Engineer: What is the target, and where does the antibody Fv sit on it?

Analyst: It is the archaeal UPF0235 protein CMA63_03650, or possibly one domain of it. The site spans several strands, their connecting loops and a helix end. Every structure and outcome here is a model's prediction, plausible but not confirmed by experiment.

Engineer: The target sequence is: MTCRIAPICRLINGQVVWLNVALASCIQSTLDGAVLIDVEVLPGSKRQGIIGFNQWRGKLTVAVRAEARNGMANQAVVHVMATSLSLSTSKMHVVSGAKSRIKKVRIEGVHSDHLIEKITTLVEG

The starting Fv, numbered sequentially along each chain, is: VH: QVQLQQSGAELVRPGTSVKVSCKASGYRFTGFSIEWIKQRPGQGLEWIGVIYPLLGETNYNEKFRVKATLTADKSSSTAYMQLSSLTSDDSAVYFCARDLGTYWGQGTLVTVSA VL: DIVMTQAAPSVPVTPGESVSISCRSSKSLVEGNNGNQLFWFLQRPGQSPQVLIYRTSNRASGVPDRFSGSGSGTAFTLRISRVEAEDVGVYYCMQNLQSQITFGSGTRLEIK

The predicted pose of the binder on its target:
């Protein structure tokens, strides 16, 4: 895992490359072709979406309107991510952290490089 | 060259409010969080909270949830922290930092004096 | 809240020697497969803090390899080999396992 950056240099033309390296440290490919990604959830938000990536913690930040109770945030996280990434909700599942703001999400039908590109584009804004 | 430039020192009276700014440059403002840290003179560090400028979402240290309000203006690439109902306990240097990492503002001294 | 304890408020060191700074947490900082969410910050005199070590043992960009972090669970150590004058400052540990971030009280590195 490489988290050292030339941060502003990459922002000019290759910040996608820097973000890709940091995201790659938190994204795992599975043998059956799925991708696992670590997520930190901000529940009870007025707006929802993929809102950032913290390279130091190694997590994607997702805001959801749903409050943090009885697993309601899990469905909201899947919905927000699928919508934001233009993927089907049927291809996404929370596979660990059901009662935690820190979740691992399994995503089917996408290669890790393509997922990194999609997320980088959203976070750039 | 990533830079976070904070507003200047503030001398204010108890019971009033103050707003500290943190102007970002050299990177895409909406791609990273801005965290706020309090440091009383000669003391350690306290986390106040975080703002994610893309959507304006926040998360606060419960200790500061009523005291501090974090906002961001995407058009000026500036994050703000407002401290309300000031007391002498609020006298401190306040820092902004990108992602609580390597890039920090220079700090803003707030002095609350009767 | 998770309490972070740095028992030594200061550590004197002779230039060229090695030093270790300890940090304990009131709860385990292990986070699944992500390791321990323990961070070290350095605040040099008159400067803002900045991250030195993230997730226990990873050096931030530009940090010399004479700085190393170790530990797991509730006990963590920052080791500085061959201390130089520029290493003077206050070292803080921090946990980010929970959304409520907390720092240790700091350990000042002093040159004898």
């Amino acid at each position: 895992m490489t988290c050292r950056i030339a941060p502003i240099c990459r922002l000019i033309n290759g910040q996608v490359v820097w973000l890709n390296v940091a995201l790659a440290s938190c994204i795992q490919s599975t043998l059956d072709g799925a991708v696992l990604i670590d997520v930190e959830v901000l529940p009870g938000s007025k707006r929802q979406g993929i809102i950032g990536f913290n390279q130091w913690r190694g997590k994607l930040t997702v805001a959801v309107r749903a409050e943090a109770r009885n697993g309601m945030a899990n469905q909201a996280v899947v919905h927000v991510m699928a919508t934001s990434l233009s993927l089907s909700t049927s291809k996404m599942h929370v596979v660990s952290g059901a009662k935690s703001r820190i979740k691992k999400v399994r995503i089917e039908g996408v290669h890790s490089d393509h997922l990194i590109e999609k997320i980088t584009t959203l976070v750039e804004g | 060259q990533v830079q976070l430039q904070q507003s200047g020192a503030e001398l204010v009276r108890p019971g009033t409010s103050v707003k500290v700014s943190c102007k970002a440059s050299g990177y895409r403002f909406t791609g990273f969080s801005i965290e706020w840290i309090k440091q009383r003179p000669g003391q350690g560090l306290e986390w106040i909270g975080v703002i994610y400028p893309l959507l304006g979402e926040t998360n606060y240290n419960e200790k500061f949830r009523v005291k501090a309000t974090l906002t961001a203006d995407k058009s000026s690439s500036t994050a703000y922290m407002q401290l309300s109902s000031l007391t002498s306990d609020d006298s401190a240097v306040y820092f902004c930092a990108r992602d609580l990492g390597t890039y920090w503002g220079q700090g803003t001294l707030v002095t609350v004096s009767a | 809240d998770i309490v972070m304890t740095q028992a030594a408020p200061s550590v004197p060191v002779t230039p060229g020697e090695s030093v270790s700074i300890s940090c304990r947490s009131s709860k385990s900082l292990v986070e699944g497969n992500n390791g321990n969410q323990l961070f070290w910050f350095l605040q040099r005199p008159g400067q803002s803090p900045q991250v030195l070590i993230y997730r226990t043992s990873n050096r931030a960009s530009g940090v010399p390899d004479r700085f190393s972090g170790s530990g797991s669970g509730t006990a963590f150590t920052l080791r500085i080999s061959r201390v130089e004058a520029e290493d003077v400052g206050v070292y803080y540990c921090m946990q980010n396992l929970q959304s409520q971030i907390t720092f240790g009280s700091g350990t000042r590195l002093e040159i004898k």

What does the mutant with light-chain Asn33→Lys and Arg55→Val do?

Analyst: It is predicted to weaken binding greatly, and no reliable pose emerges. Asn33 has no lasting contact, but Arg55 hydrogen-bonds to the backbone of target Gln55 and Trp56 and lies against Arg57. Valine's side chain cannot make those bonds, a plausible cause, though the substitutions are not separated.

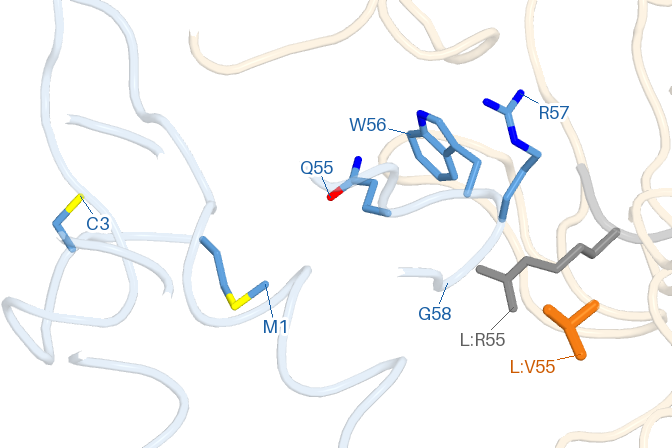
Light-chain Arg55→Val near target Gln55, Trp56 and Arg57, with the old side chain gray, the new one orange and target residues blue. Here and below, any dashes link polar atoms that lie close in one sampled model; the description keeps to bonds found in a majority of the models.

Engineer: And heavy-chain Leu54→Met with Arg98→Leu?

Analyst: Computed binding goes down sharply, leaving the placement uncertain. Leu54 rests on target Ile51, while Arg98 has no steady partner on the target. Methionine is still hydrophobic, so the contacts offer no clear explanation.

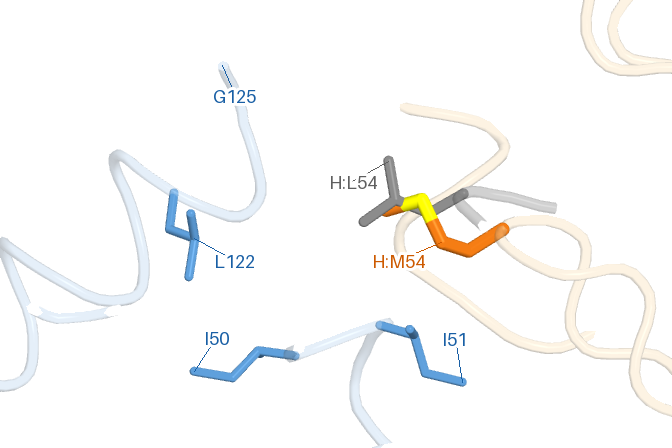
Heavy-chain Leu54→Met near target Ile50, Ile51 and Leu122.

Engineer: What about heavy-chain Leu55→Asp?

Analyst: Predicted affinity is far lower, with no dependable pose. Leu55, in CDR-H2, covers target Arg47, Gln48 and Ile51. A short, charged aspartate probably cannot replace that nonpolar contact, even with an arginine nearby.

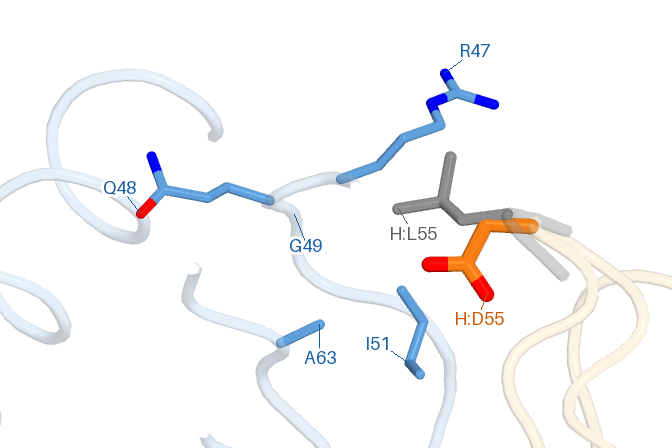
Heavy-chain Leu55→Asp near target Arg47, Gln48 and Ile51.

Engineer: Heavy-chain Tyr52→Val and Tyr103→Trp?

Analyst: The mutant scores far below the running best and has no settled position. Tyr52 spreads across target Leu42, Ile51 and Thr61, a surface valine may be too small to cover. Tyr103 makes no steady contact, but its substitution could also contribute.

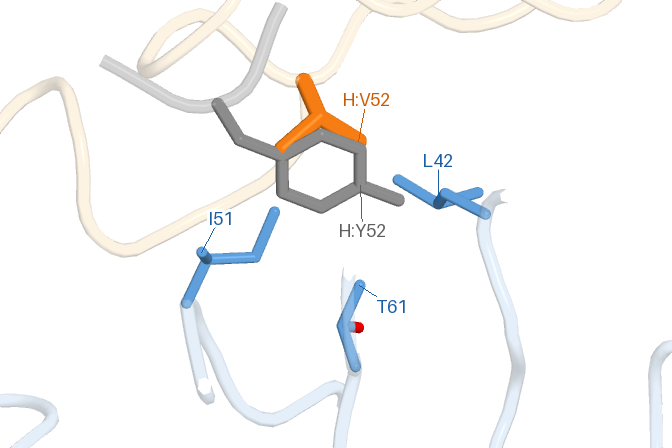
Heavy-chain Tyr52→Val near target Leu42, Ile51 and Thr61.

Engineer: How does heavy-chain Tyr52→Lys fare with Asp99→Glu?

Analyst: The pair is predicted to be severely damaging, and the docking becomes unreliable. Lysine would bring charge to the largely nonpolar patch under Tyr52, and glutamate lengthens a CDR-H3 residue that sits against target Asn54. Either could be responsible.

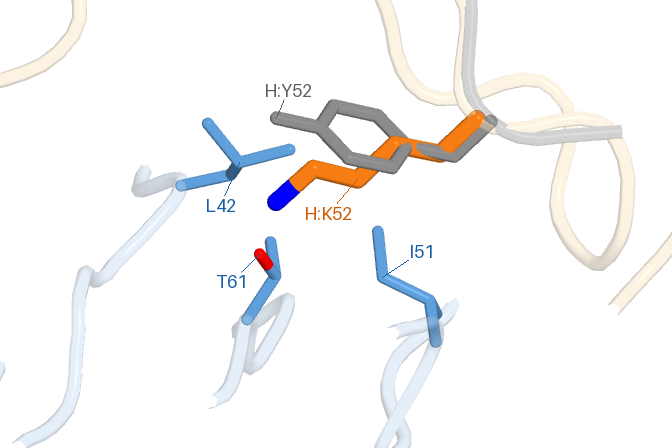
Heavy-chain Tyr52→Lys, laid onto the earlier design's pose, near target Leu42, Ile51 and Thr61.

Engineer: Heavy-chain Leu54→Val with light-chain Asn34→Tyr?

Analyst: Computed binding drops steeply, without a trustworthy pose. Valine may fall short of target Ile51, which Leu54 reaches. Asn34 only grazes target Asp38 and Lys59, and a ring might crowd them.

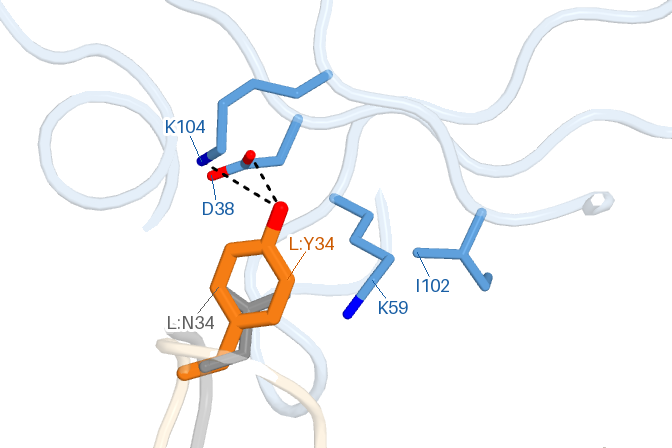
Light-chain Asn34→Tyr near target Asp38, Lys59, Ile102 and Lys104.

Engineer: What happens with heavy-chain Arg98→Asn and light-chain Phe39→Asp?

Analyst: Predicted affinity is much lower, and the model cannot place the Fv with confidence. Phe39 lies against target Trp56, and aspartate would put charge beside that aromatic ring. Arg98 might matter indirectly, by shaping CDR-H3.

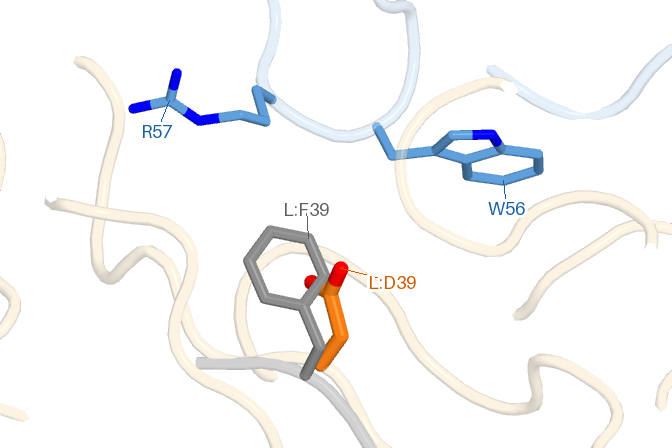
Light-chain Phe39→Asp, laid onto the earlier design's pose, near target Trp56 and Arg57.

Engineer: Heavy-chain Thr30→Ser and Leu100→Val?

Analyst: This mutant scores well below the running best, with no credible pose. Thr30 just brushes target Ile51, and Leu100 target Trp56. Such faint contacts do not explain so large a loss.

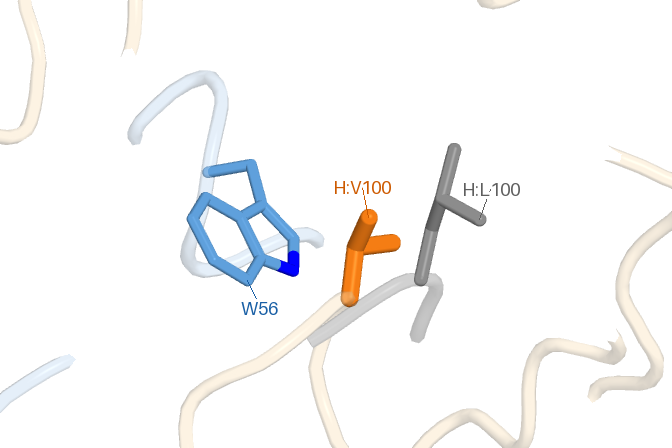
Heavy-chain Leu100→Val near target Trp56.

Engineer: And light-chain Glu31→Asp?

Analyst: It is predicted to strengthen binding and becomes the running best. Glu31, in CDR-L1, forms salt bridges with target Arg57 and Lys59, whereas aspartate keeps only the one to Lys59. The negative charge still suits this basic patch, but the contacts do not account for the gain.

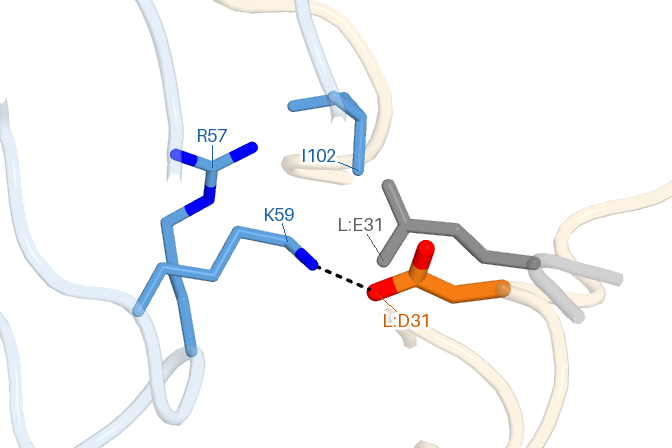
Light-chain Glu31→Asp near target Arg57, Lys59 and Ile102.

Engineer: What does heavy-chain Leu100→Ser do?

Analyst: It is predicted to be tolerated, with about the same binding, and is not kept. Serine trades a faint touch on target Trp56 for hydrogen bonds to Asn54 and Arg57. The pose shifts, adding contacts with target Leu19 and Val123 but losing some with Ser45, Arg57 and Glu124, so the changes may cancel.

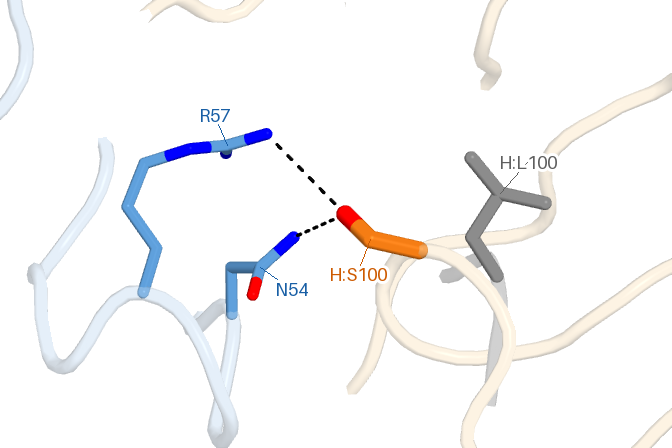
Heavy-chain Leu100→Ser near target Asn54 and Arg57.

Engineer: Heavy-chain Gly31→Val with Asp99→Gly?

Analyst: Computed binding goes up, and both substitutions carry forward. Gly31 hardly meets the target, whereas valine nestles against target Val123 and Glu124 and forms a backbone hydrogen bond with Phe53. Position 99 touches only lightly before and after. Heavy-chain Thr30 and Glu57 also gain bonds to the target backbone, though other contacts with target Glu124 and Arg57 go. Filling space by the helix end may help, as may removing the aspartate.

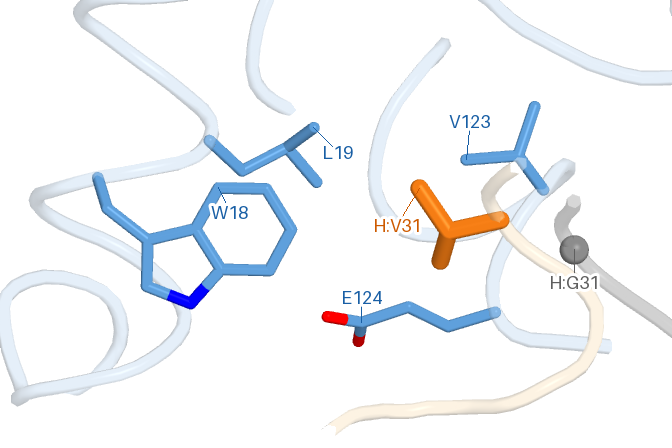
Heavy-chain Gly31→Val near target Leu19, Val123 and Glu124.

Engineer: What about reversing an earlier substitution, with light-chain Asp31→Glu?

Analyst: Predicted affinity is essentially unchanged, so aspartate stays. Glutamate retains the salt bridge with target Lys59 and adds contact with Ile102. In this background, either acid seems to serve.

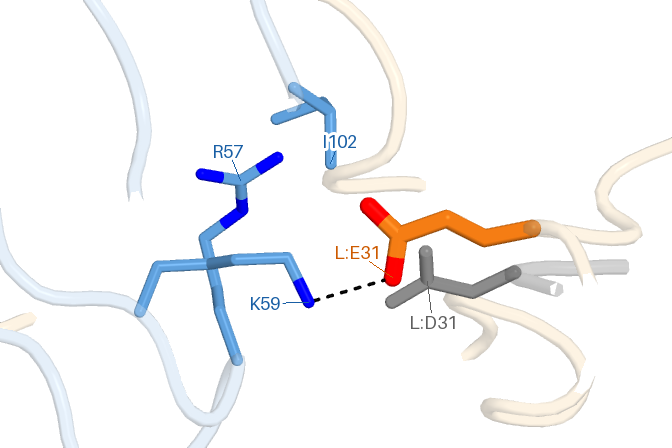
Light-chain Asp31→Glu near target Arg57, Lys59 and Ile102.

Engineer: Heavy-chain Phe32→Tyr and light-chain Asn33→Thr?

Analyst: The mutant scores above the running best and replaces it. Tyrosine leans on target Phe53 as phenylalanine does. Where Asn33 has no stable partner, threonine hydrogen-bonds to target Lys59 and contacts Ile102 and Lys104, which suits its hydroxyl and methyl groups. Light-chain Asn34 also gains bonds to the backbone of target Arg57 and Gly58. That suggests a better-seated CDR-L1, although neither substitution is isolated.

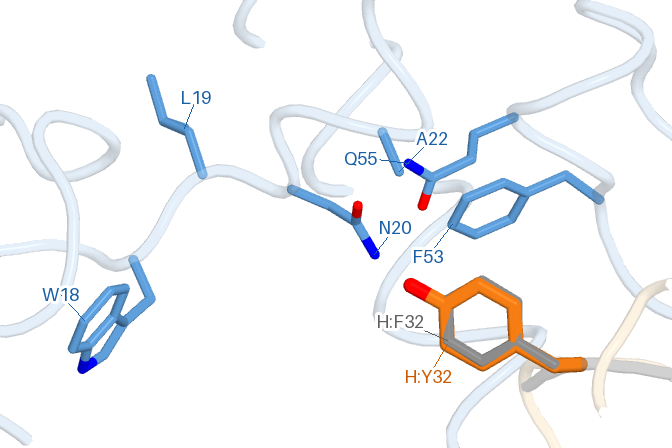
Heavy-chain Phe32→Tyr near target Ala22, Phe53 and Gln55.

Engineer: And light-chain Asn96→Gly?

Analyst: It is predicted to be advantageous, giving a new running best. Asn96, in CDR-L3, hydrogen-bonds to target Arg57 and presses against it, while glycine only skims Arg57 and Arg101. However, light-chain Ser99 now meets target Arg101, and heavy-chain Leu55 gains a backbone bond to target Arg47. Extra room or flexibility may let the Fv settle better.

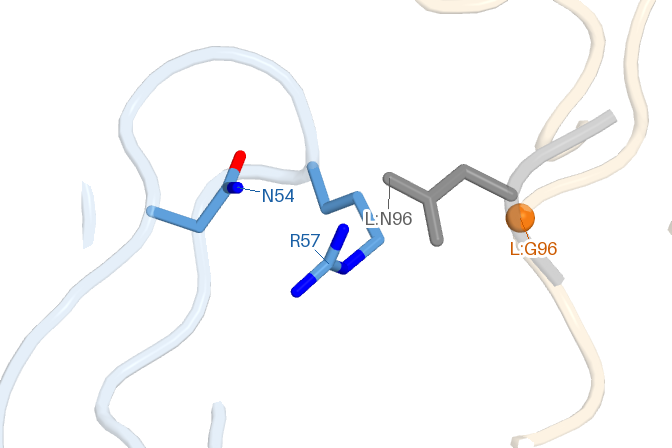
Light-chain Asn96→Gly near target Asn54 and Arg57.

Engineer: Light-chain Thr33→Gln with Tyr54→Asn?

Analyst: Predicted affinity is lower, so neither is kept. Glutamine loses threonine's hold on target Asp38, Lys59, Ile102 and Lys104, and asparagine scarcely reaches target Trp56, which the framework tyrosine lies against. The salt bridge from light-chain Asp31 also disappears. New CDR-H1 contacts apparently fail to compensate.

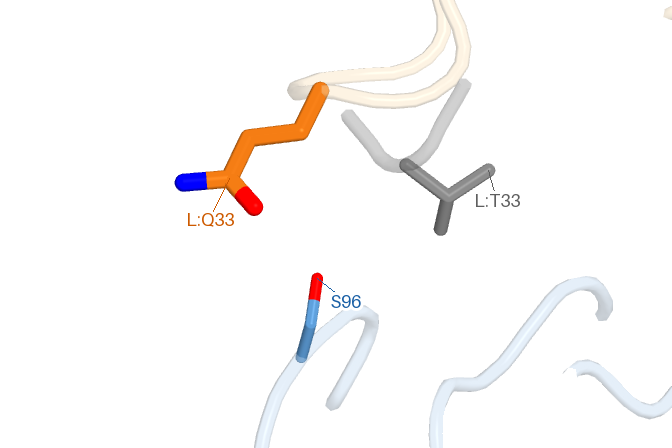
Light-chain Thr33→Gln, with the old binder laid onto the new pose, near target Ser96.

Engineer: Heavy-chain Tyr52→Glu and light-chain Arg55→Tyr?

Analyst: They are predicted to weaken binding drastically, and no convincing pose remains. Glutamate would put charge against target Leu42 and Ile51, while tyrosine is unlikely to reproduce arginine's bonds to the backbone of target Gln55 and Trp56. Both are plausible causes.

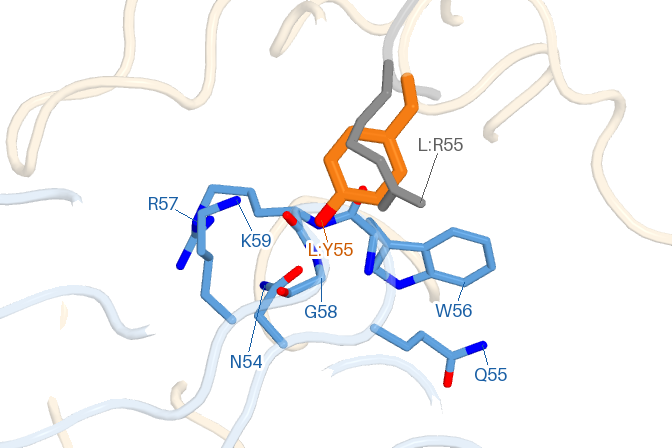
Light-chain Arg55→Tyr, laid onto the earlier design's pose, near target Gln55, Trp56 and Arg57.

Engineer: What about heavy-chain Gly99→Tyr with light-chain Asp31→Tyr?

Analyst: Computed binding falls a long way, and the pose is uncertain. Gly99 now hydrogen-bonds through its backbone to target Asn54, where a ring may not fit. Replacing Asp31, which also touches target Ile102, removes the charge that pairs with Lys59.

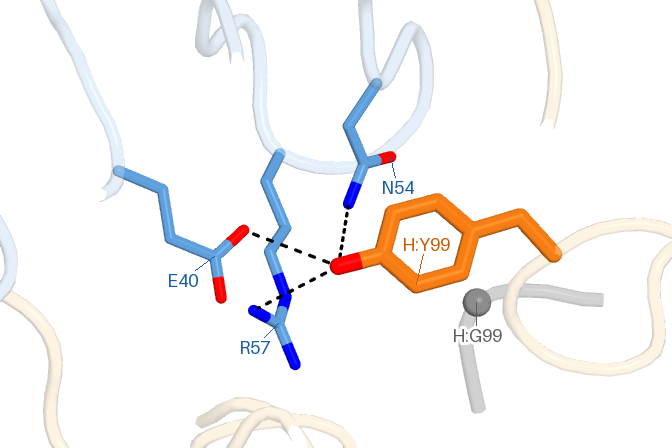
Heavy-chain Gly99→Tyr near target Glu40, Asn54 and Arg57.

Engineer: Which design is best overall?

Analyst: The one with heavy-chain Gly31→Val, Phe32→Tyr and Asp99→Gly, plus light-chain Glu31→Asp, Asn33→Thr and Asn96→Gly. It scores far above the start, with a confidently predicted interface.

Its sequence is: VH: QVQLQQSGAELVRPGTSVKVSCKASGYRFTVYSIEWIKQRPGQGLEWIGVIYPLLGETNYNEKFRVKATLTADKSSSTAYMQLSSLTSDDSAVYFCARGLGTYWGQGTLVTVSA VL: DIVMTQAAPSVPVTPGESVSISCRSSKSLVDGTNGNQLFWFLQRPGQSPQVLIYRTSNRASGVPDRFSGSGSGTAFTLRISRVEAEDVGVYYCMQGLQSQITFGSGTRLEIK

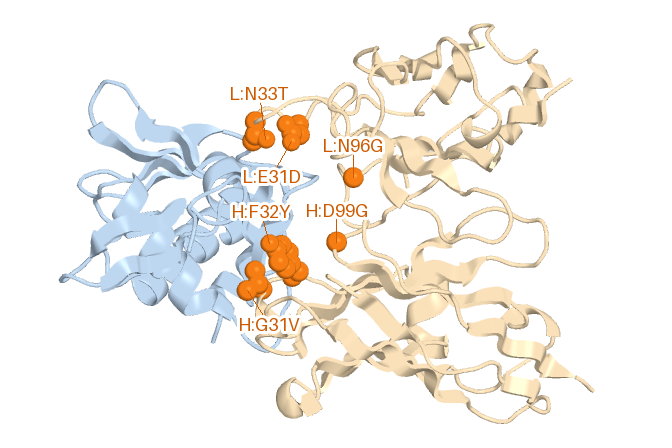
The whole final complex, target pale blue and binder pale orange, with side chains that differ from the start as orange spheres.

Engineer: So what does this target want from a binder?

Analyst: The predictions favor nonpolar cover for target Leu42 and Ile51, supplied by heavy-chain Tyr52, Leu54 and Leu55, with heavy-chain Val31 and Tyr32 against target Phe53. Around target Trp56, they favor aromatic light-chain Phe39 and Tyr54, with light-chain Arg55 bonding to the backbone. Target Lys59 suits an acid at light-chain 31 and a small polar threonine at 33, while heavy-chain Glu35 pairs with target Arg57. Glycine is favored at light-chain 96 and appears in the best design at heavy-chain 99.

They argue against aspartate at heavy-chain 55. More tentatively, since these substitutions come in pairs, avoid replacing heavy-chain Tyr52, Leu54 or Arg98, losing light-chain Arg55 or the rings around target Trp56, and adding bulk at heavy-chain 99.